# Side-chain changes in a minibinder against an ascorbate-specific EIIA component

The target is the EIIA component of the ascorbate-specific phosphotransferase system (PTS) from Propionispira.

Target sequence: MDEILFDEKNTRLQIEAESWEAAVEIGGELLVEQGCVEDSYINGMLQKVNKHRMDVVIADGIAIPHTRYEDGAFRVGVSLVTLKTPLSFAESEEKVKVVLCFSAMNIQDYWHMVSFALDLIEYDVLDQLAEAKTLEEVRSVMALC

Starting minibinder, 63 residues: LKRRLRRIVREIIDGLREEIYEAVMEYNPDNADDILYESGDALLVLSKALSKLVDEIDEAAKQ

The site on the target has a hydrophobic center that includes I58, I64, I107, Y110, W111, V114 and L118. Target K48, H66 and R68 form a polar, largely basic patch, while D55, E94, D119, E122 and D124 supply negative charge. The binder meets this surface with helices 1 and 2. Both chains have a lysine at position 48.

All structures and binding effects described here come from computation, not experiment. Each step alters the baseline, the best design up to that point.

## R17P + Y37W

R17P + Y37W is predicted to diminish binding and is not kept. Binder P17 still contacts target W111, but proline is likely to strain helix 1. On helix 2, W37 reaches target Y69 and A104 while giving up the tyrosine's contact with I107 and its hydrogen bond to the N106 backbone. Either change could be responsible.

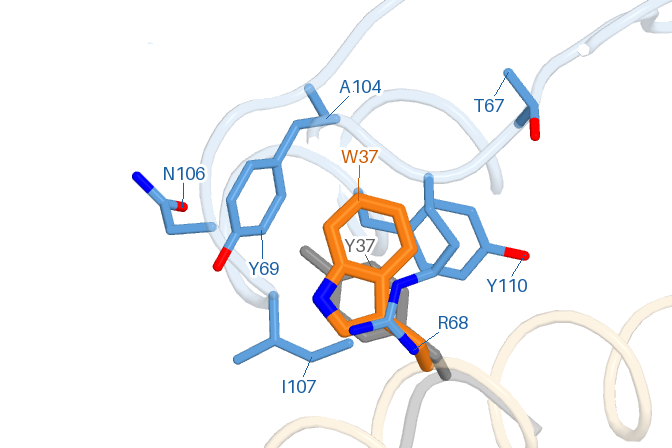
Y37W near target R68, N106, I107 and Y110, with the old side chain gray, the new one orange and target residues blue. The close-ups each come from a single predicted structure, whose polar contacts are dashed; only those that persist from model to model count as bonds in the text.

## R17E + D41L

R17E + D41L gives a predicted loss, so the starting design remains the baseline. Binder D41, on helix 2, forms a salt bridge with target K48 and hydrogen bonds with H66 and Y110. Leucine contacts target M54 but retains only the backbone hydrogen bond to Y110. Since binder E17 still meets target W111, the missing carboxylate is the likelier cause, though the changes are not separated.

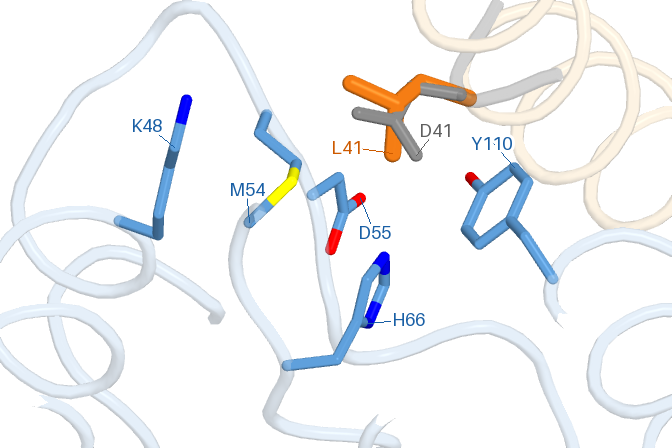
D41L with target K48, M54, H66 and Y110.

## R17M + D33E

R17M + D33E is predicted to boost binding, and both changes enter the baseline. Binder M17 keeps the contact with target W111 and adds I107, nonpolar neighbors that suit methionine. On helix 2, D33 only grazes target I107, whereas the longer glutamate forms a salt bridge with R68 and a hydrogen bond with Y69, despite approaching the like-charged E70. The gain cannot be assigned to either change alone.

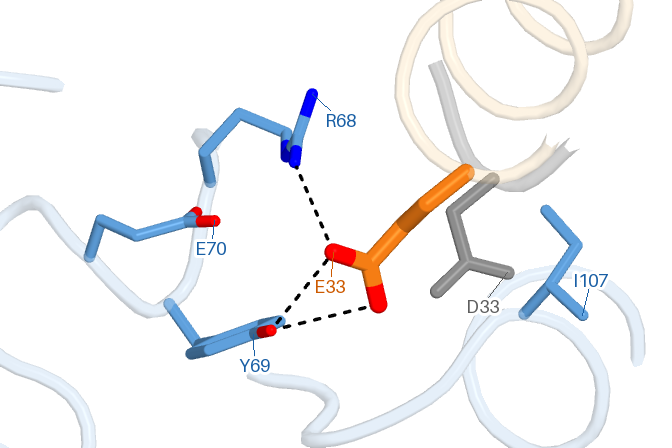
D33E with target R68, Y69, E70 and I107.

## Y37N

A predicted loss follows Y37N, and tyrosine stays. Binder Y37 lies against target R68, Y69, N106, I107 and Y110 and hydrogen-bonds to the N106 backbone. Asparagine keeps only the R68 contact, which suggests that a small amide cannot cover the surface spanned by the ring.

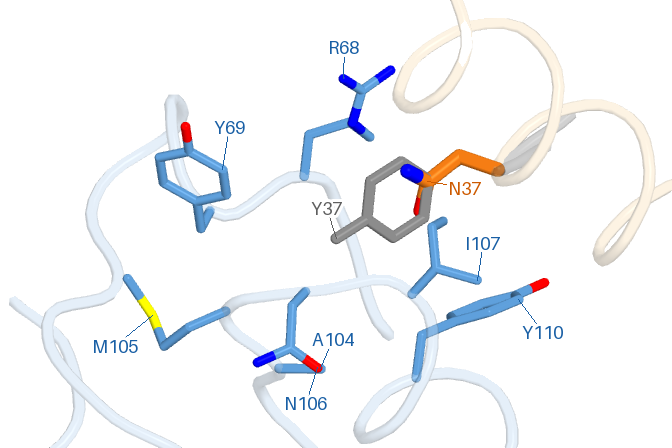
Y37N with target R68, Y69, N106, I107 and Y110.

## D14N

D14N is predicted to diminish binding and is dropped. Binder D14, on helix 1, only brushes target W111 and S115, and asparagine makes no lasting contact. Elsewhere, the salt bridge from binder R7 to target E122 and the hydrogen bond from binder Y37 to target N106 disappear as other contacts form. The local contacts do not explain the result.

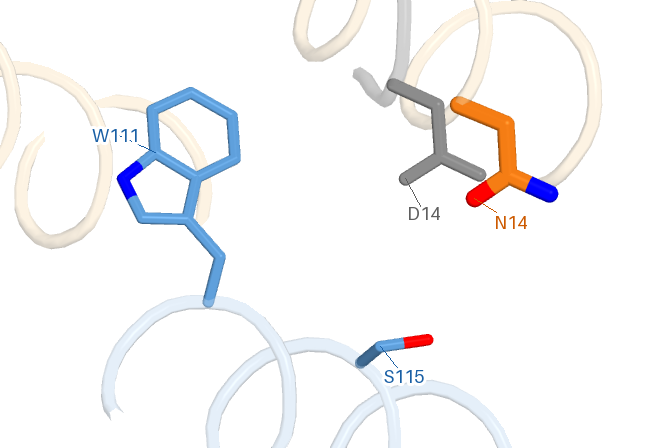
D14N beside target W111 and S115.

## R7Y

R7Y brings a predicted loss, leaving the baseline as it is. Binder R7, on helix 1, forms a salt bridge with target E122, which the neutral tyrosine hardly reaches. Losing a positive charge beside this acidic patch may matter, although the bridge from binder E33 to target R68 is also lost.

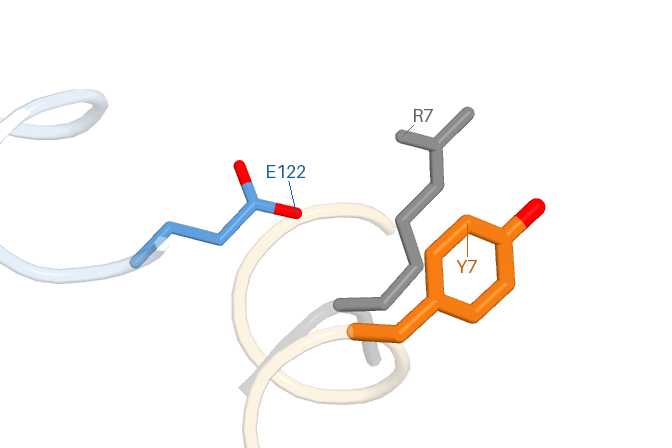
R7Y beside target E122.

## S51N

S51N yields a predicted gain and joins R17M + D33E in the baseline. Binder S51, on helix 2, has no persistent contact with the target, and asparagine makes only a glancing one with target I121. The salt bridge from binder R7 to target E122 disappears, so it seems dispensable. These contacts offer no clear reason for the gain.

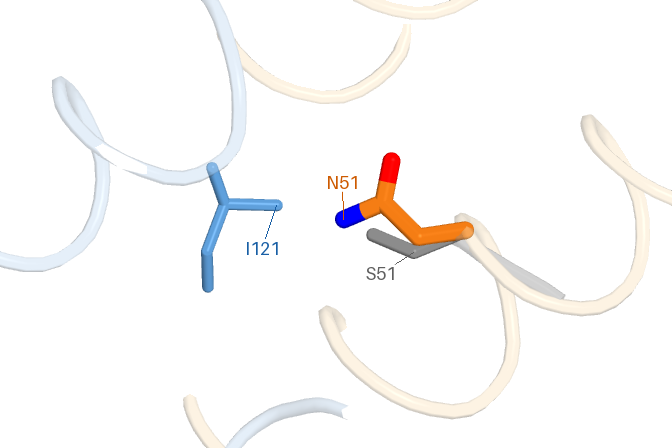
S51N beside target I121.

## R10P

R10P causes a large predicted loss and is discarded. Binder R10 forms salt bridges with target D119 and E122, hydrogen-bonds to the S115 backbone and rests against L118. Proline retains only a contact with E122. Removing this network probably accounts for much of the loss, and proline, which lacks a backbone amide hydrogen, may also distort helix 1.

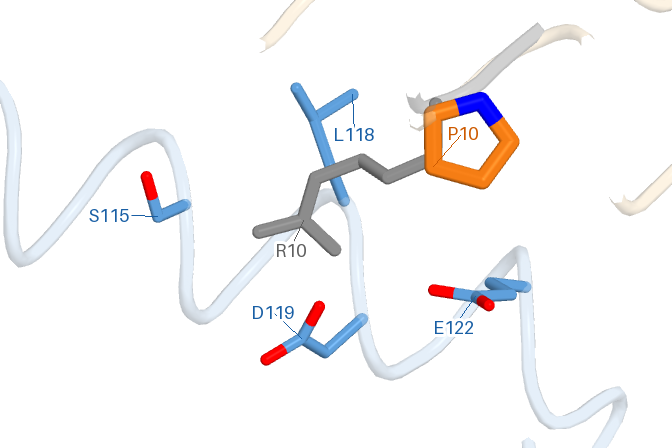
R10P with target S115, L118, D119 and E122.

## Y21I + L43F

Y21I + L43F is predicted to diminish binding sharply, and neither change is kept. Binder Y21, on helix 1, lightly touches target I107 and Q108, while L43, on helix 2, sits against target W111. Neither replacement holds a contact, and binder I13 also loses W111. Disturbed packing around this tryptophan is a plausible cause, but the share of each change is unknown.

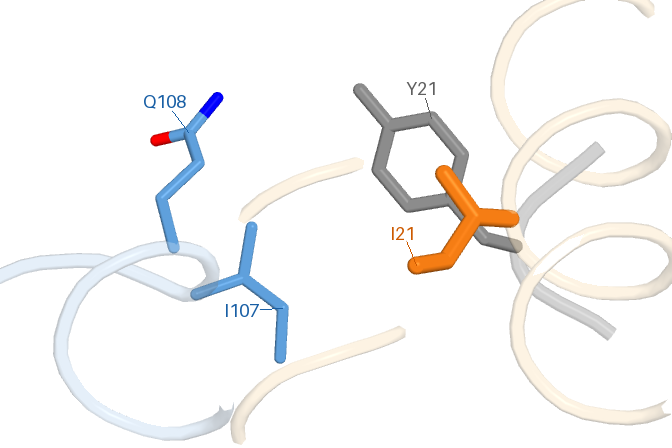
Y21I beside target I107 and Q108.

## L44W

With L44W the predicted loss is large, so leucine remains. Binder L44, on helix 2, nestles among target I58, I64 and V114. Tryptophan keeps these neighbors and adds A117 and L118, yet binder I13 loses target W111 and binder K52 loses its salt bridge to target E94. The bulky ring may fit only by displacing other parts of the interface.

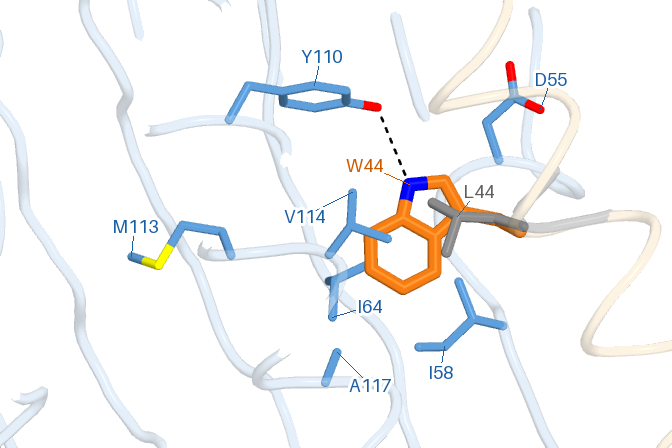
L44W among target I58, I64, V114 and A117.

## D41Y

D41Y is predicted to diminish binding and is set aside. The binder's new tyrosine contacts target M54 and hydrogen-bonds to the D55 backbone, but the aspartate's side-chain bonds to target K48, H66 and Y110 are gone. As with leucine here, added nonpolar contact appears to be a poor exchange for the carboxylate.

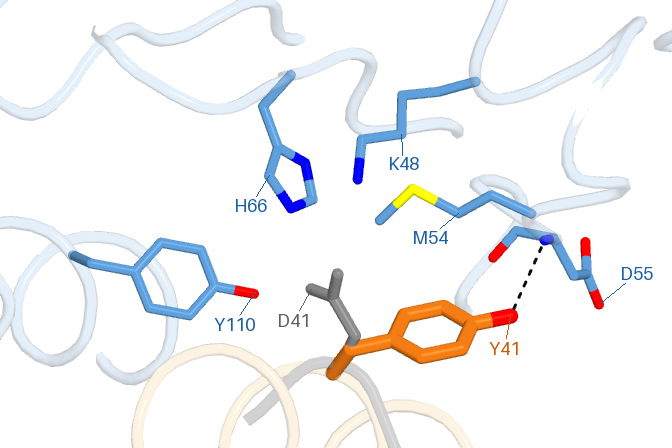
D41Y with target K48, M54, D55, H66 and Y110.

## V45Y

V45Y results in a predicted loss, and the baseline keeps valine. Binder V45, on helix 2, contacts target M54 and D55, whereas tyrosine meets only M54. Target W111 also loses binder I13 and L43 and gains L36, hinting that the larger side chain shifts how the helices sit.

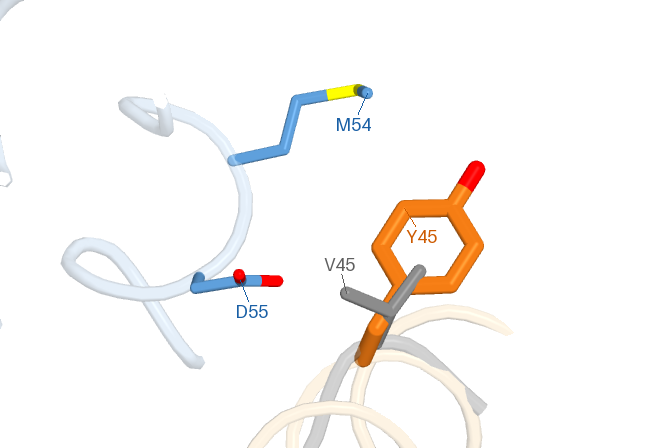
V45Y beside target M54 and D55.

## D34E + Y37K

D34E + Y37K produces a large predicted loss and is rejected. On helix 2, binder E34 fails to keep the aspartate's salt bridge to target R68. Binder K37 makes a backbone hydrogen bond to target Y110 but loses the ring's contacts with R68, I107 and Y110. Binder E33 also lets go of target R68 and Y69. A lysine near R68 may be repelled, though both changes could contribute.

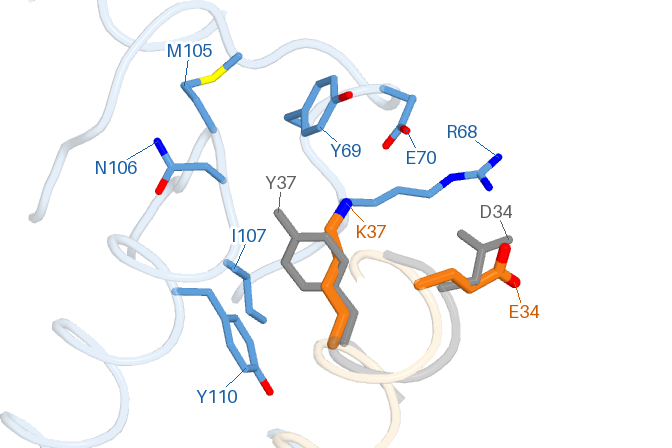
D34E + Y37K with target R68, Y69, N106, I107 and Y110.

## S47H + K48P

S47H + K48P is predicted to diminish binding greatly, and the baseline stands. Binder H47 contacts target L118, I121 and E122, where serine only skims L118. Binder P48 touches target I58 and I121 but forfeits the lysine's salt bridge to E94 and hydrogen bond to the V57 backbone. Those losses and a proline within helix 2 are likely causes, but the histidine is not tested alone.

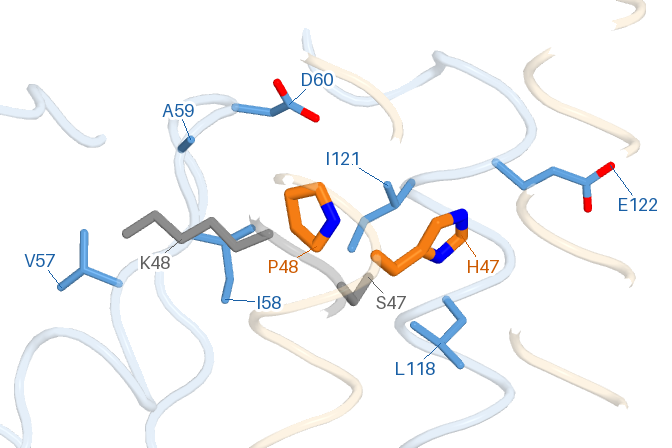
S47H + K48P with target V57, I58, L118, I121 and E122.

## I13V + L43A

I13V + L43A leads to a predicted loss and is not carried forward. Binder I13 and L43 contact target W111 from helices 1 and 2, respectively. Valine only grazes target L118, and alanine has no stable partner. The shorter side chains probably leave W111 less well covered, although their individual effects are unresolved.

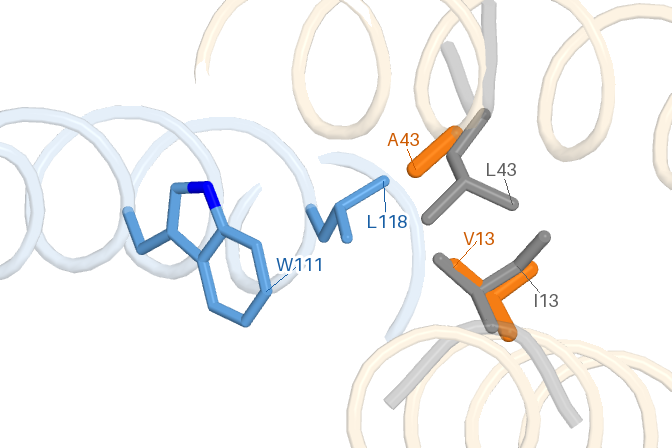
I13V + L43A beside target W111 and L118.

## D41E

D41E is predicted to boost binding and becomes part of the baseline. Binder E41 preserves the salt bridge to target K48 and the hydrogen bonds to H66 and Y110. It also gains packing against target M54 and Y110 and no longer lies close to the like-charged D55. The extra methylene thus seems to place the same charge more favorably. Elsewhere, binder Y37 gains a hydrogen bond to target K48, and binder E33 trades target R68 and Y69 for the I107 backbone.

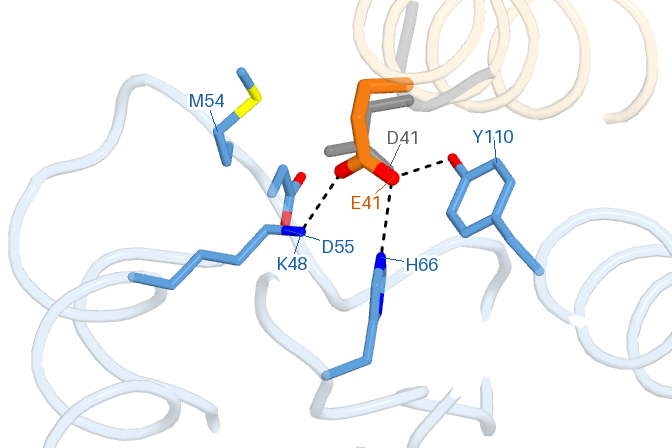
D41E with target K48, M54, D55, H66 and Y110.

## I13L

I13L gives a predicted loss, so isoleucine is retained. The binder's leucine contacts target L118 in place of W111. Binder K48 also loses its hydrogen bond to target V57, and binder K52 its salt bridge to target E94. Valine likewise misses W111, suggesting that both the length and the branching of isoleucine matter.

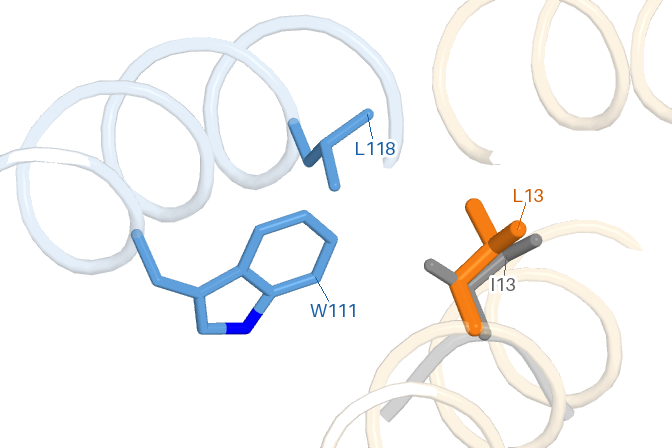
I13L beside target W111 and L118.

## R17M + D33E + D41E + S51N

The best design carries R17M + D33E + D41E + S51N. It shows a large predicted gain over the start, and its interface is modelled with confidence.

Final sequence: LKRRLRRIVREIIDGLMEEIYEAVMEYNPDNAEDILYESGEALLVLSKALNKLVDEIDEAAKQ

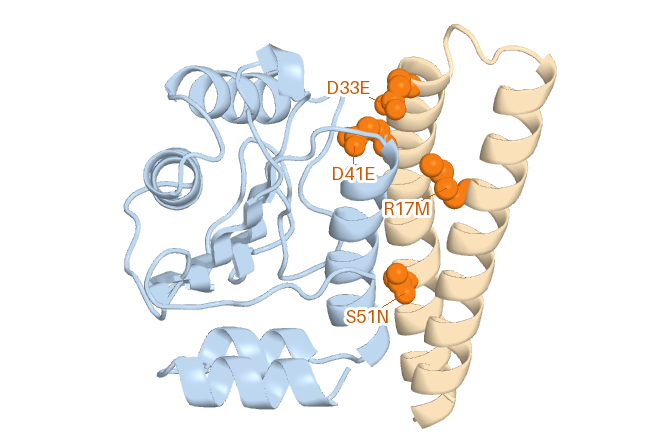
The final complex, with the target pale blue, the binder pale orange and side chains that differ from the start as orange spheres.

## What the target wants from a binder

On binder helix 2, the predictions favor a carboxylate at position 41, preferably glutamate, facing target K48, H66 and Y110. They also favor tyrosine at 37 against target R68 and Y110, and leucine at 44 among target I58, I64 and V114. Target W111 is best served by nonpolar side chains from both helices, here binder I13, M17 and L43.

Around this center, the favored design pairs opposite charges: binder R10 with target D119 and E122, binder D34 with target R68, and binder K48 and K52 with target E94. Binder E33 and N51 accompany predicted gains, but their roles are less clear.

The predictions argue against proline in either helix, bulky aromatics at binder positions 44 and 45, and removal of the charge at 10 or 41. Even conservative changes such as I13L and D14N carry a predicted cost, and extra contacts at one position may not make up for those lost elsewhere.